# Side-chain swaps in a nanobody against RsfS

The target is the bacterial ribosomal silencing factor RsfS.

Target sequence: MEPLELAKKVVEILDELKAENIVMLDVKGMTPMCDYFVIATIISPLQSQAIVDRLEQFGKQQKVPRNLEGGPSSKWILVDLGDVIVHLFGKEERLYYNLEELWKRKS

Starting nanobody, numbered sequentially along the chain: QVQLQESGGGLVQAGGSLRLSCKASGIIAFLYTMTWYRQAPGKERELVALIKIDGSTDTVDSVKGRFTISRDNVQNTVYLEMNNLKPEDTAVYYCNADNEGMGLNYWGQGTQVTVSS

Co-folded model of the target and the binder:
């Protein structure tokens, strides 16, 4: 699956599970680690666990990497799907870390 | 598996320079606060310099102007440039990766720096 298609499928999963303010960032060439960040706000540990479980199942079906950093109660959870890295933040932590501004393309 | 590998330590005369490297694997280093610590024999481990996720840096007063922390996001590596080394800089230097939001903290094995007078 192409990296953009993978990222779009991730956005769909997050939307189905009611993650808020879903943003996709094209980071190709800014890091060798992936092509896209997908960033979303989570509201509860139960929602986080549901999202992580669905993303793991999706990654298994797509035969891509499935590495997790952070736990269900963490304010920042990272799901590494290879070409796409998913960032799940609590609302305050999303504003604090401000990855969207740090990784925004400037042209 | 997460690994932080320090290198670049060794024996150097006072007034000399060294560059320490911390190569990260299993994590994306620029998503962590990366910190160099050092520990001299019989002393507590102390912070030397750090670089935050946003790229801002901080150094302790005792090495300010002599040591510089930097990172290379492409190589996933953090550096400590050490200039005008003094015998009191002799220590094991450790690399640390910390992300409070994720609740994660990792340590390297350390690299020995020995400054002879």
């Amino acid at each position: 699956m192409e990296p953009l298609e993978l990222a779009k499928k991730v956005v769909e999963i997050l939307d189905e599970l009611k993650a808020e303010n879903i943003v996709m960032l094209d980071v190709k060439g800014m890091t060798p680690m992936c092509d896209y960040f997908v960033i979303a706000t989570i509201i509860s540990p139960l929602q986080s666990q549901a999202i992580v479980d669905r993303l793991e199942q999706f990654g298994k079906q797509q035969k891509v990497p499935r590495n997790l950093e952070g736990g269900p109660s963490s304010k920042w959870i990272l799901v590494d799907l290879g070409d796409v890295i998913v960032h799940l933040f609590g609302k305050e932590e999303r504003l604090y870390y401000n990855l969207e501004e740090l990784w925004k393309r400037k042209s | 598996q997460v690994q932080l590998q320090e290198s670049g330590g060794g024996l150097v005369q006072a007034g000399g320079s060294l560059r320490l490297s911390c190569k990260a694997s299993g994590i994306i280093a620029f998503l962590y606060t990366m910190t160099w610590y050092r520990q001299a024999p019989g002393k507590e481990r102390e912070l030397v310099a750090l670089i935050k996720i946003d790229g801002s840096t901080d150094t302790v007063d005792s090495v300010k102007g002599r040591f510089t922390i930097s990172r290379d996001n492409v190589q996933n590596t953090v550096y400590l440039e050490m200039n005008n080394l003094k015998p009191e800089d002799t220590a094991v230097y450790y690399c640390n990766a910390d992300n409070e939001g994720m609740g994660l903290n990792y340590w390297g094995q350390g690299t020995q720096v020995t400054v002879s007078s």

Every structure and binding effect here is a computer prediction rather than a measurement.

## CDR2 and CDR1

Problem: Is K52R, in the binder's CDR2, predicted to weaken binding?

Solution: No, predicted binding looks unaffected. Neither lysine nor arginine holds a steady contact with the target, so the positive charge has no evident partner. The starting design remains the parent sequence, the best so far and the base for each new candidate.

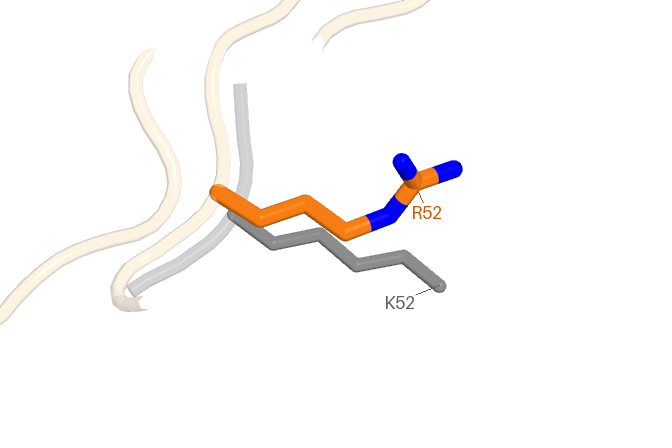
The K52R swap has no target residue near enough to draw; close-ups show the old side chain in gray, the new in orange and target residues in blue. The close-ups each come from a single predicted structure, whose polar contacts are dashed; a bond that most other predictions lack is treated as absent in the text.

Problem: Is weaker binding expected from I27L, in CDR1?

Solution: No, comparable binding is predicted. Isoleucine and its isomer leucine both just graze the target's Glu69, so moving the branch point changes little. Ile27 stays.

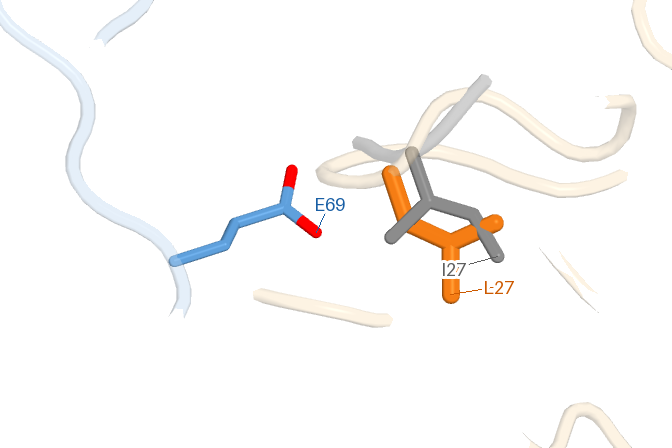
The I27L swap is shown with target Glu69.

## CDR3 beside the target's Trp76

Problem: Should G101A, in CDR3, be considered a downgrade from the parent sequence?

Solution: No, it is a predicted upgrade. Binder Gly101 forms backbone-to-backbone hydrogen bonds with target Lys75 and Trp76. Alanine keeps these and trades a backbone hydrogen bond to target Tyr97 for packing against Trp76 and Tyr97. Its methyl group probably fills a small gap by the rings, and may also stiffen the loop. Elsewhere, binder Asn76 comes to rest on target Met33. The swap is carried forward.

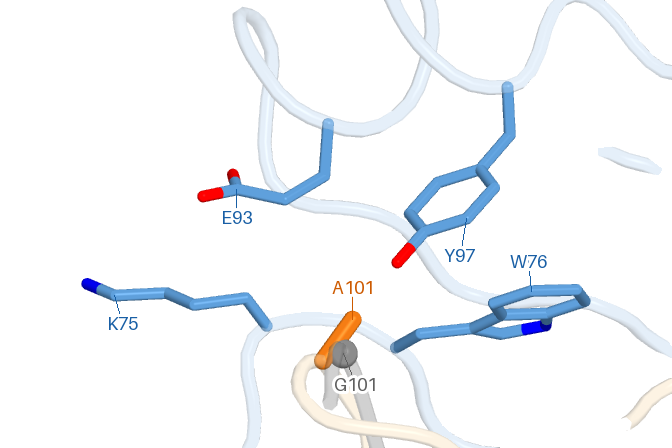
The G101A swap is shown with target Lys75, Trp76, Glu93 and Tyr97.

Problem: If the binder carried M102V, also in CDR3, would predicted binding get stronger?

Solution: No, it is predicted to weaken sharply. Binder Met102 lies against target Trp76 and Leu78, and its backbone hydrogen-bonds to Ser74. Valine keeps the packing and adds target Glu69, but loses the hydrogen bond. Distant contacts shift too: binder Ile28 gains target Phe37 and Trp103, while binder Phe30 leaves target Thr31. A short, branched side chain may be forcing the nanobody to sit differently. Met102 stays.

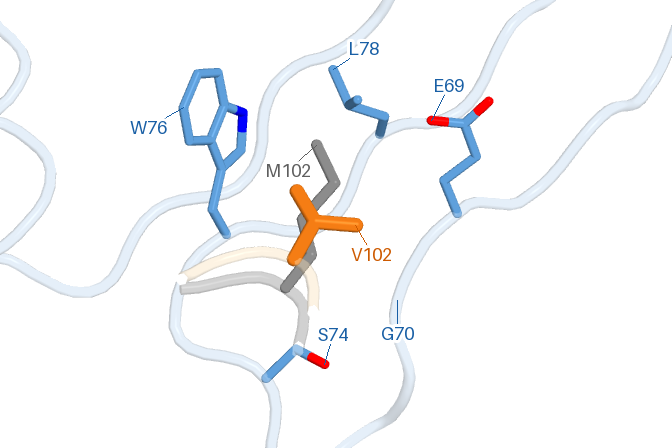
The M102V swap is shown with target Glu69, Gly70, Ser74, Trp76 and Leu78.

## The target's sheet and neighbouring helices

Problem: Should I28Y, in CDR1, go into an affinity-maturation round?

Solution: Yes; it is predicted to boost binding. Binder Ile28 packs only against target Met33. Tyrosine keeps that contact, reaches the strand residues Asp80 and Ile85, and hydrogen-bonds to Asp80. A ring tipped with a hydroxyl plausibly suits this mix of greasy and acidic surface, although binder Phe30 loses target Thr31. Tyr28 joins the parent sequence.

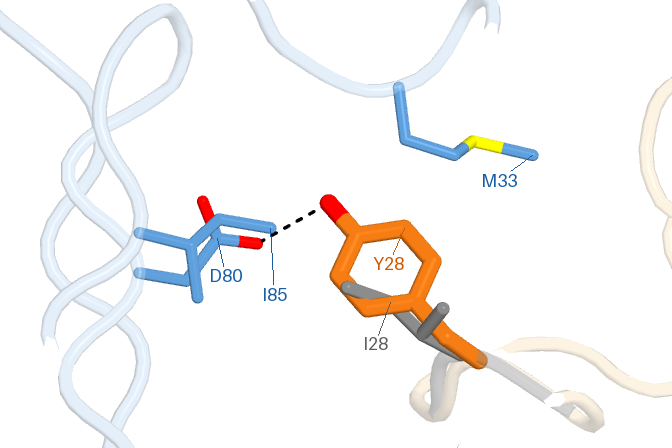
The I28Y swap is shown with target Met33, Asp80 and Ile85.

Problem: Is D54N, in CDR2, expected to weaken binding?

Solution: No, predicted binding holds level. Binder Asp54 rests against the target's helical Leu102, which asparagine only brushes. With no charged partner, the negative charge appears dispensable. The swap is not adopted.

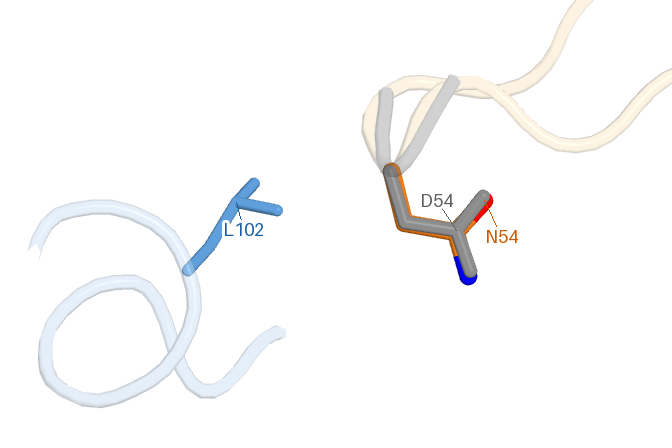
The D54N swap is shown with target Leu102.

Problem: Would the Y32N candidate, changed in CDR1, be expected to bind less well than the parent sequence?

Solution: Yes, weaker binding is predicted. Binder Tyr32 hydrogen-bonds to target Glu69, whereas asparagine makes no lasting contact. An amide can donate hydrogen bonds too, but this one is probably too short to reach. Tyr32 stays.

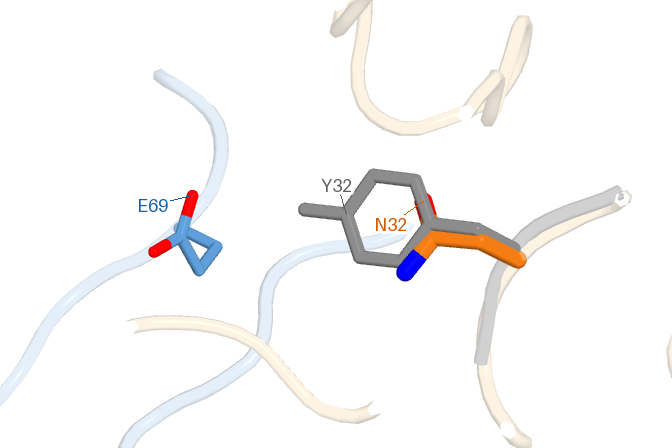
The Y32N swap is shown with target Glu69.

Problem: Does L31F, in CDR1, count as a downgrade?

Solution: No, the prediction makes it an upgrade. Binder Leu31 packs against target Trp76 and His87. Phenylalanine holds both and adds Met33, Phe37 and Leu78. The broad ring seems to fill a largely hydrophobic patch on the sheet that leucine only partly covers. Phe31 enters the parent sequence.

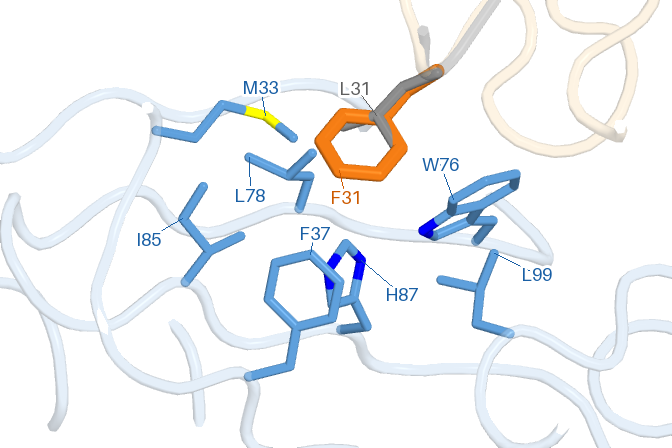
The L31F swap is shown with target Met33, Phe37, Trp76, Leu78, Ile85, His87 and Leu99.

## CDR3 and CDR1 around Trp76 and Met33

Problem: Would A101Y make predicted binding stronger?

Solution: No, it is predicted to become much weaker. In the current parent sequence, binder Ala101 nestles against target Lys75, Trp76 and Tyr97. Tyrosine preserves the backbone hydrogen bonds, but gives up packing on Trp76 and extends to Glu93. The ring is probably too large for the space. Ala101 stays.

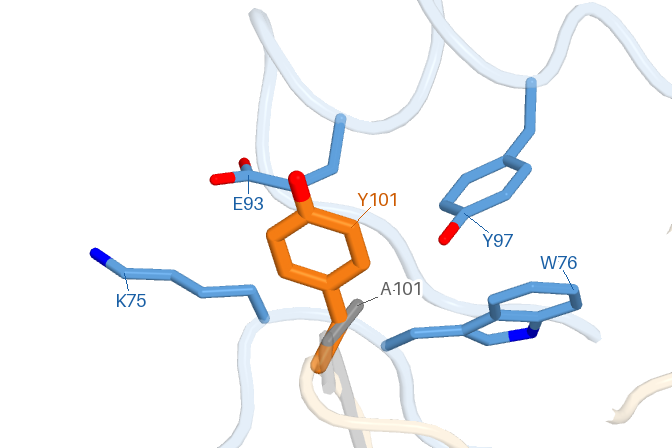
The A101Y swap is shown with target Lys75, Trp76, Glu93 and Tyr97.

Problem: Does F31M belong in an affinity-maturation round?

Solution: No; it is predicted to undermine binding. Methionine still meets target Trp76, Leu78 and His87, but lets go of Met33 and Phe37. Though hydrophobic, a slim, flexible chain apparently cannot cover what the ring covers. Phe31 stays.

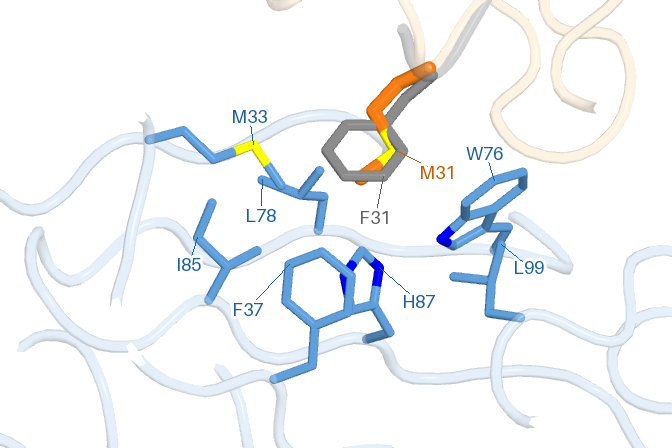
The F31M swap is shown with target Met33, Phe37, Trp76, Leu78, Ile85, His87 and Leu99.

Problem: Does F30L, in CDR1, weaken modelled binding?

Solution: No, it looks unchanged. Binder Phe30 leans on target Trp103, and leucine does the same while also touching Met33. This position seems content with a nonpolar side chain, aromatic or not. The parent sequence keeps Phe30.

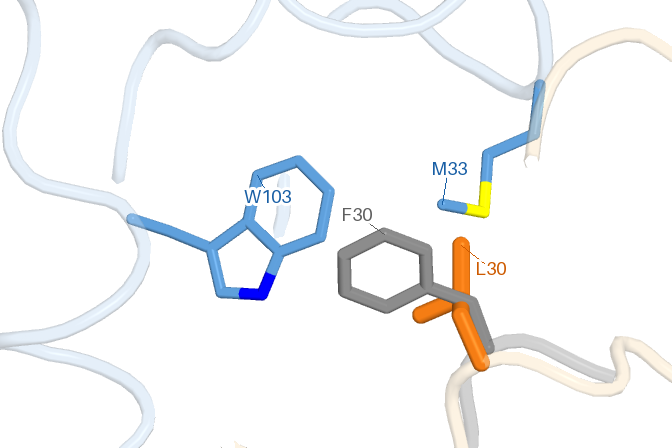
The F30L swap is shown with target Met33 and Trp103.

Problem: Is poorer binding expected from Y28I, which restores the starting residue?

Solution: No, similar binding is predicted. Isoleucine gives up target Asp80 and Ile85, but keeps Met33 and gains Leu78 and a backbone hydrogen bond to Glu69. These contacts may compensate. Tyrosine's earlier advantage came before Phe31 arrived, so its value seems to depend on its neighbours. Tyr28 is retained.

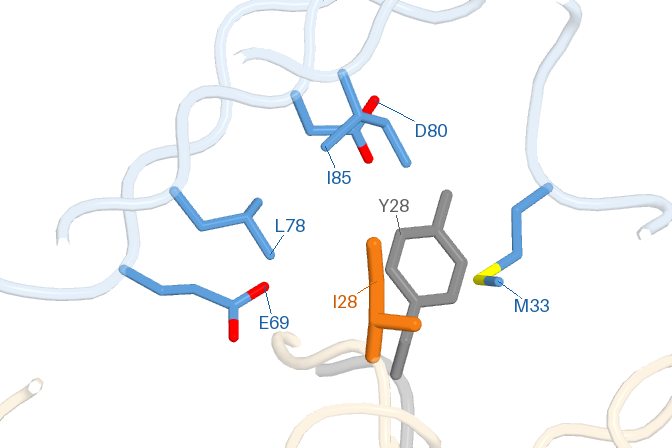
The Y28I swap is shown with target Met33, Glu69, Leu78, Asp80 and Ile85.

Problem: Should the A101M candidate be considered a downgrade?

Solution: Yes, a predicted downgrade. Methionine keeps all of alanine's contacts and adds target Glu93, so lost contacts cannot explain the result. Crowding, or a greasy chain pressed against a carboxylate, may be the cost. The swap is dropped.

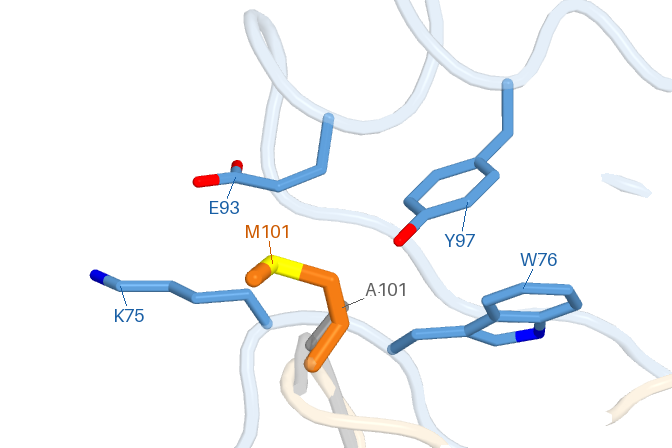
The A101M swap is shown with target Lys75, Trp76, Glu93 and Tyr97.

Problem: If the binder carried A101I, would it be expected to bind more strongly?

Solution: No, predicted binding would weaken instead. Isoleucine packs against target Lys75, Trp76, Glu93 and Tyr97, and binder Met102 gains target Glu69, but the backbone hydrogen bonds to Lys75 and Trp76 disappear. Branching close to the main chain probably pries the backbones apart. All three larger replacements reach Glu93 and fare worse, suggesting room for little more than a methyl. Ala101 stays.

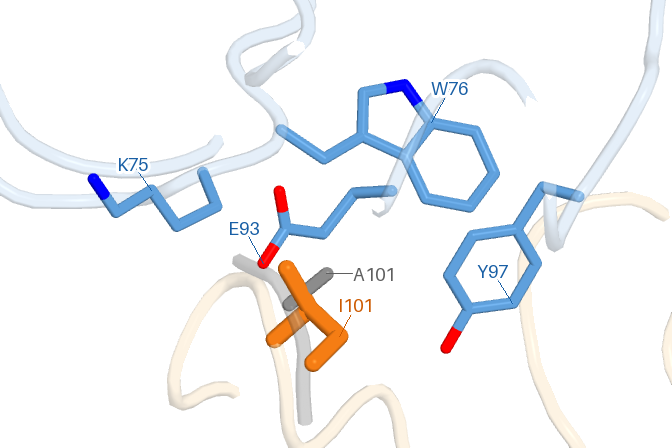
The A101I swap is shown with target Lys75, Trp76, Glu93 and Tyr97.

## Glu69 and the adjoining sheet

Problem: Should G26E, in CDR1, go into an affinity-maturation round?

Solution: It is optional; predicted binding seems unaffected. Glycine and glutamate both make only glancing contact with target Glu69, so the two acids probably stay too far apart to repel much. Gly26 stays.

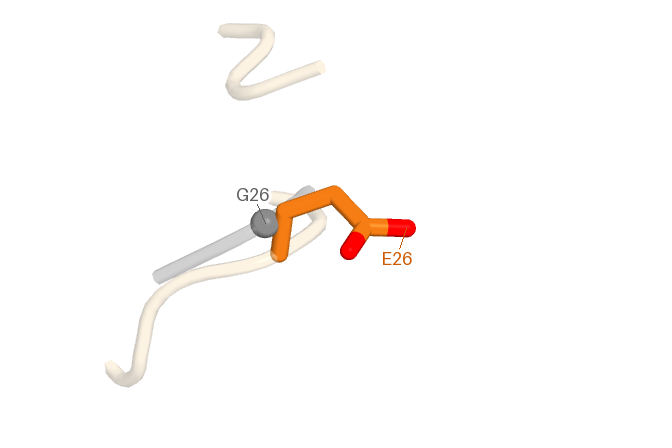
The G26E swap is shown, with no target residue near enough to draw.

Problem: Is G26Y predicted to weaken binding?

Solution: No, it makes little difference. Even tyrosine merely skims target Glu69, which suggests that side chains here point into solvent. The parent sequence is unchanged.

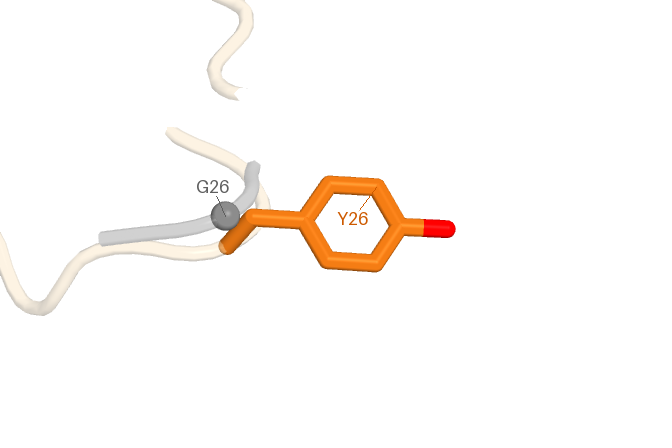
The G26Y swap is shown, with no target residue within drawing range.

Problem: Would the L104N candidate, changed in CDR3, be expected to bind less well?

Solution: No, comparable binding is predicted. Binder Leu104 packs against target Glu69, while asparagine only brushes Glu69 and Gly70. Binder Met102 now meets Glu69, perhaps offsetting a contact that is modest to begin with. Leu104 stays.

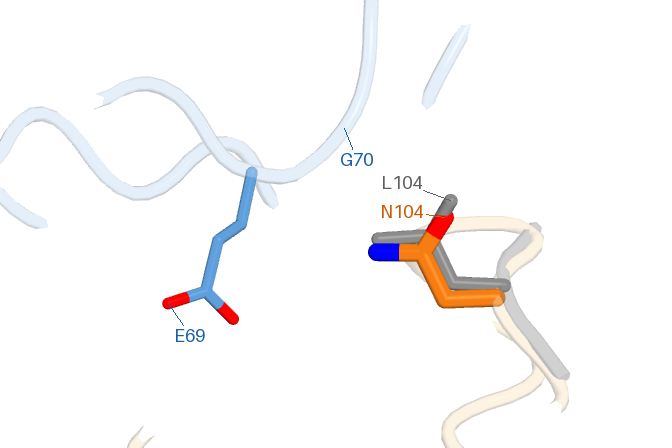
The L104N swap is shown with target Glu69 and Gly70.

Problem: Is I27H a downgrade from the parent sequence?

Solution: Yes, it is predicted to be one. By now binder Ile27 packs against target Glu69. Histidine does too and adds a hydrogen bond, so the contacts do not explain the decline. One possibility is that the new bond fails to repay the cost of stripping water from two polar groups. Ile27 stays.

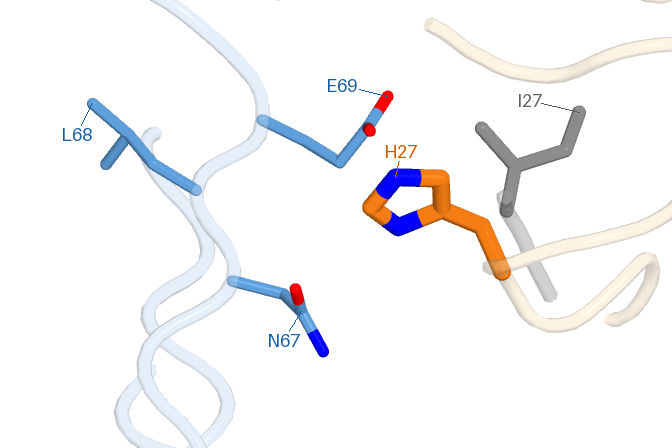
The I27H swap is shown with target Asn67, Leu68 and Glu69.

Problem: Would F31Y strengthen predicted binding?

Solution: No, it is predicted to weaken it. Tyrosine keeps target Met33, Trp76, Leu78 and His87 but loses Phe37, and binder Tyr28 slips off target Ile85. The hydroxyl probably fits poorly in this nonpolar patch and displaces the ring. Of the four residues tried here, only phenylalanine reaches Phe37, and it is retained.

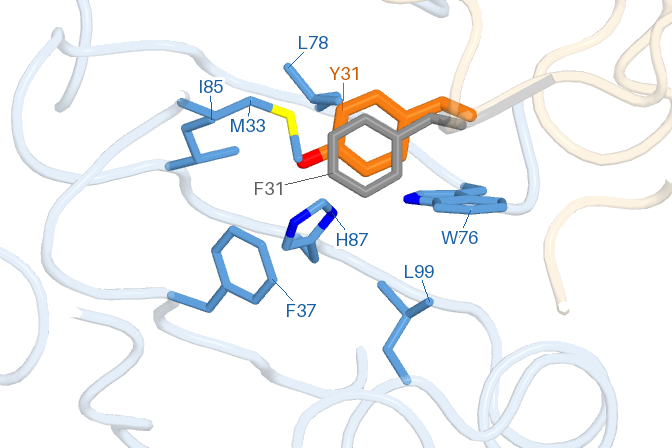
The F31Y swap is shown with target Met33, Phe37, Trp76, Leu78, Ile85, His87 and Leu99.

## What this target wants from a binder

The best design combines G101A, I28Y and L31F. It is predicted to bind far better than the starting nanobody, with a confidently modelled interface.

Final sequence: QVQLQESGGGLVQAGGSLRLSCKASGIYAFFYTMTWYRQAPGKERELVALIKIDGSTDTVDSVKGRFTISRDNVQNTVYLEMNNLKPEDTAVYYCNADNEAMGLNYWGQGTQVTVSS

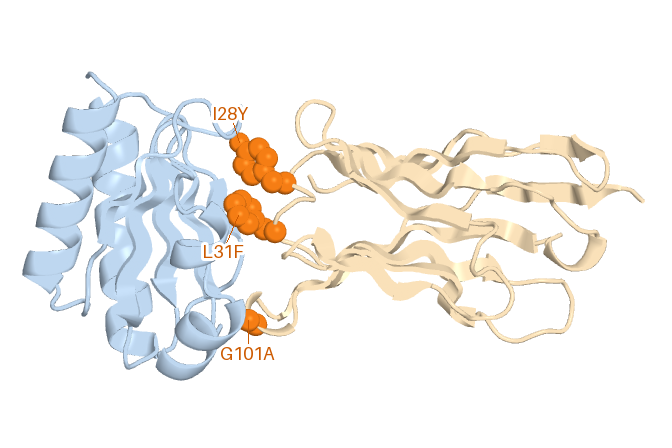
The final complex shows the target in pale blue, the binder in pale orange and the side chains that differ from the start as orange spheres.

The predictions favor a binder built around the target's Trp76 and the hydrophobic sheet beside it. In CDR1, they favor phenylalanine at 31 to cover target Met33, Phe37, Trp76, Leu78 and His87, and tyrosine at 32 to reach Glu69. Tyrosine at 28 adds a bond to target Asp80, though isoleucine does about as well once Phe31 is present.

In CDR3, they favor alanine at 101, small enough to sit by target Trp76 and Tyr97 while the backbones pair, and methionine over valine at 102, preserving the backbone bond to target Ser74. Binder Ile53 and Asn99 also contact target Trp76, but remain untested.

Binder positions 26, 30, 52, 54 and 104 tolerate the swaps tried. The predictions argue against bulk at 101, a hydroxyl or a non-aromatic chain at 31, a short side chain at 32 or 102, and histidine in place of an aliphatic residue at 27.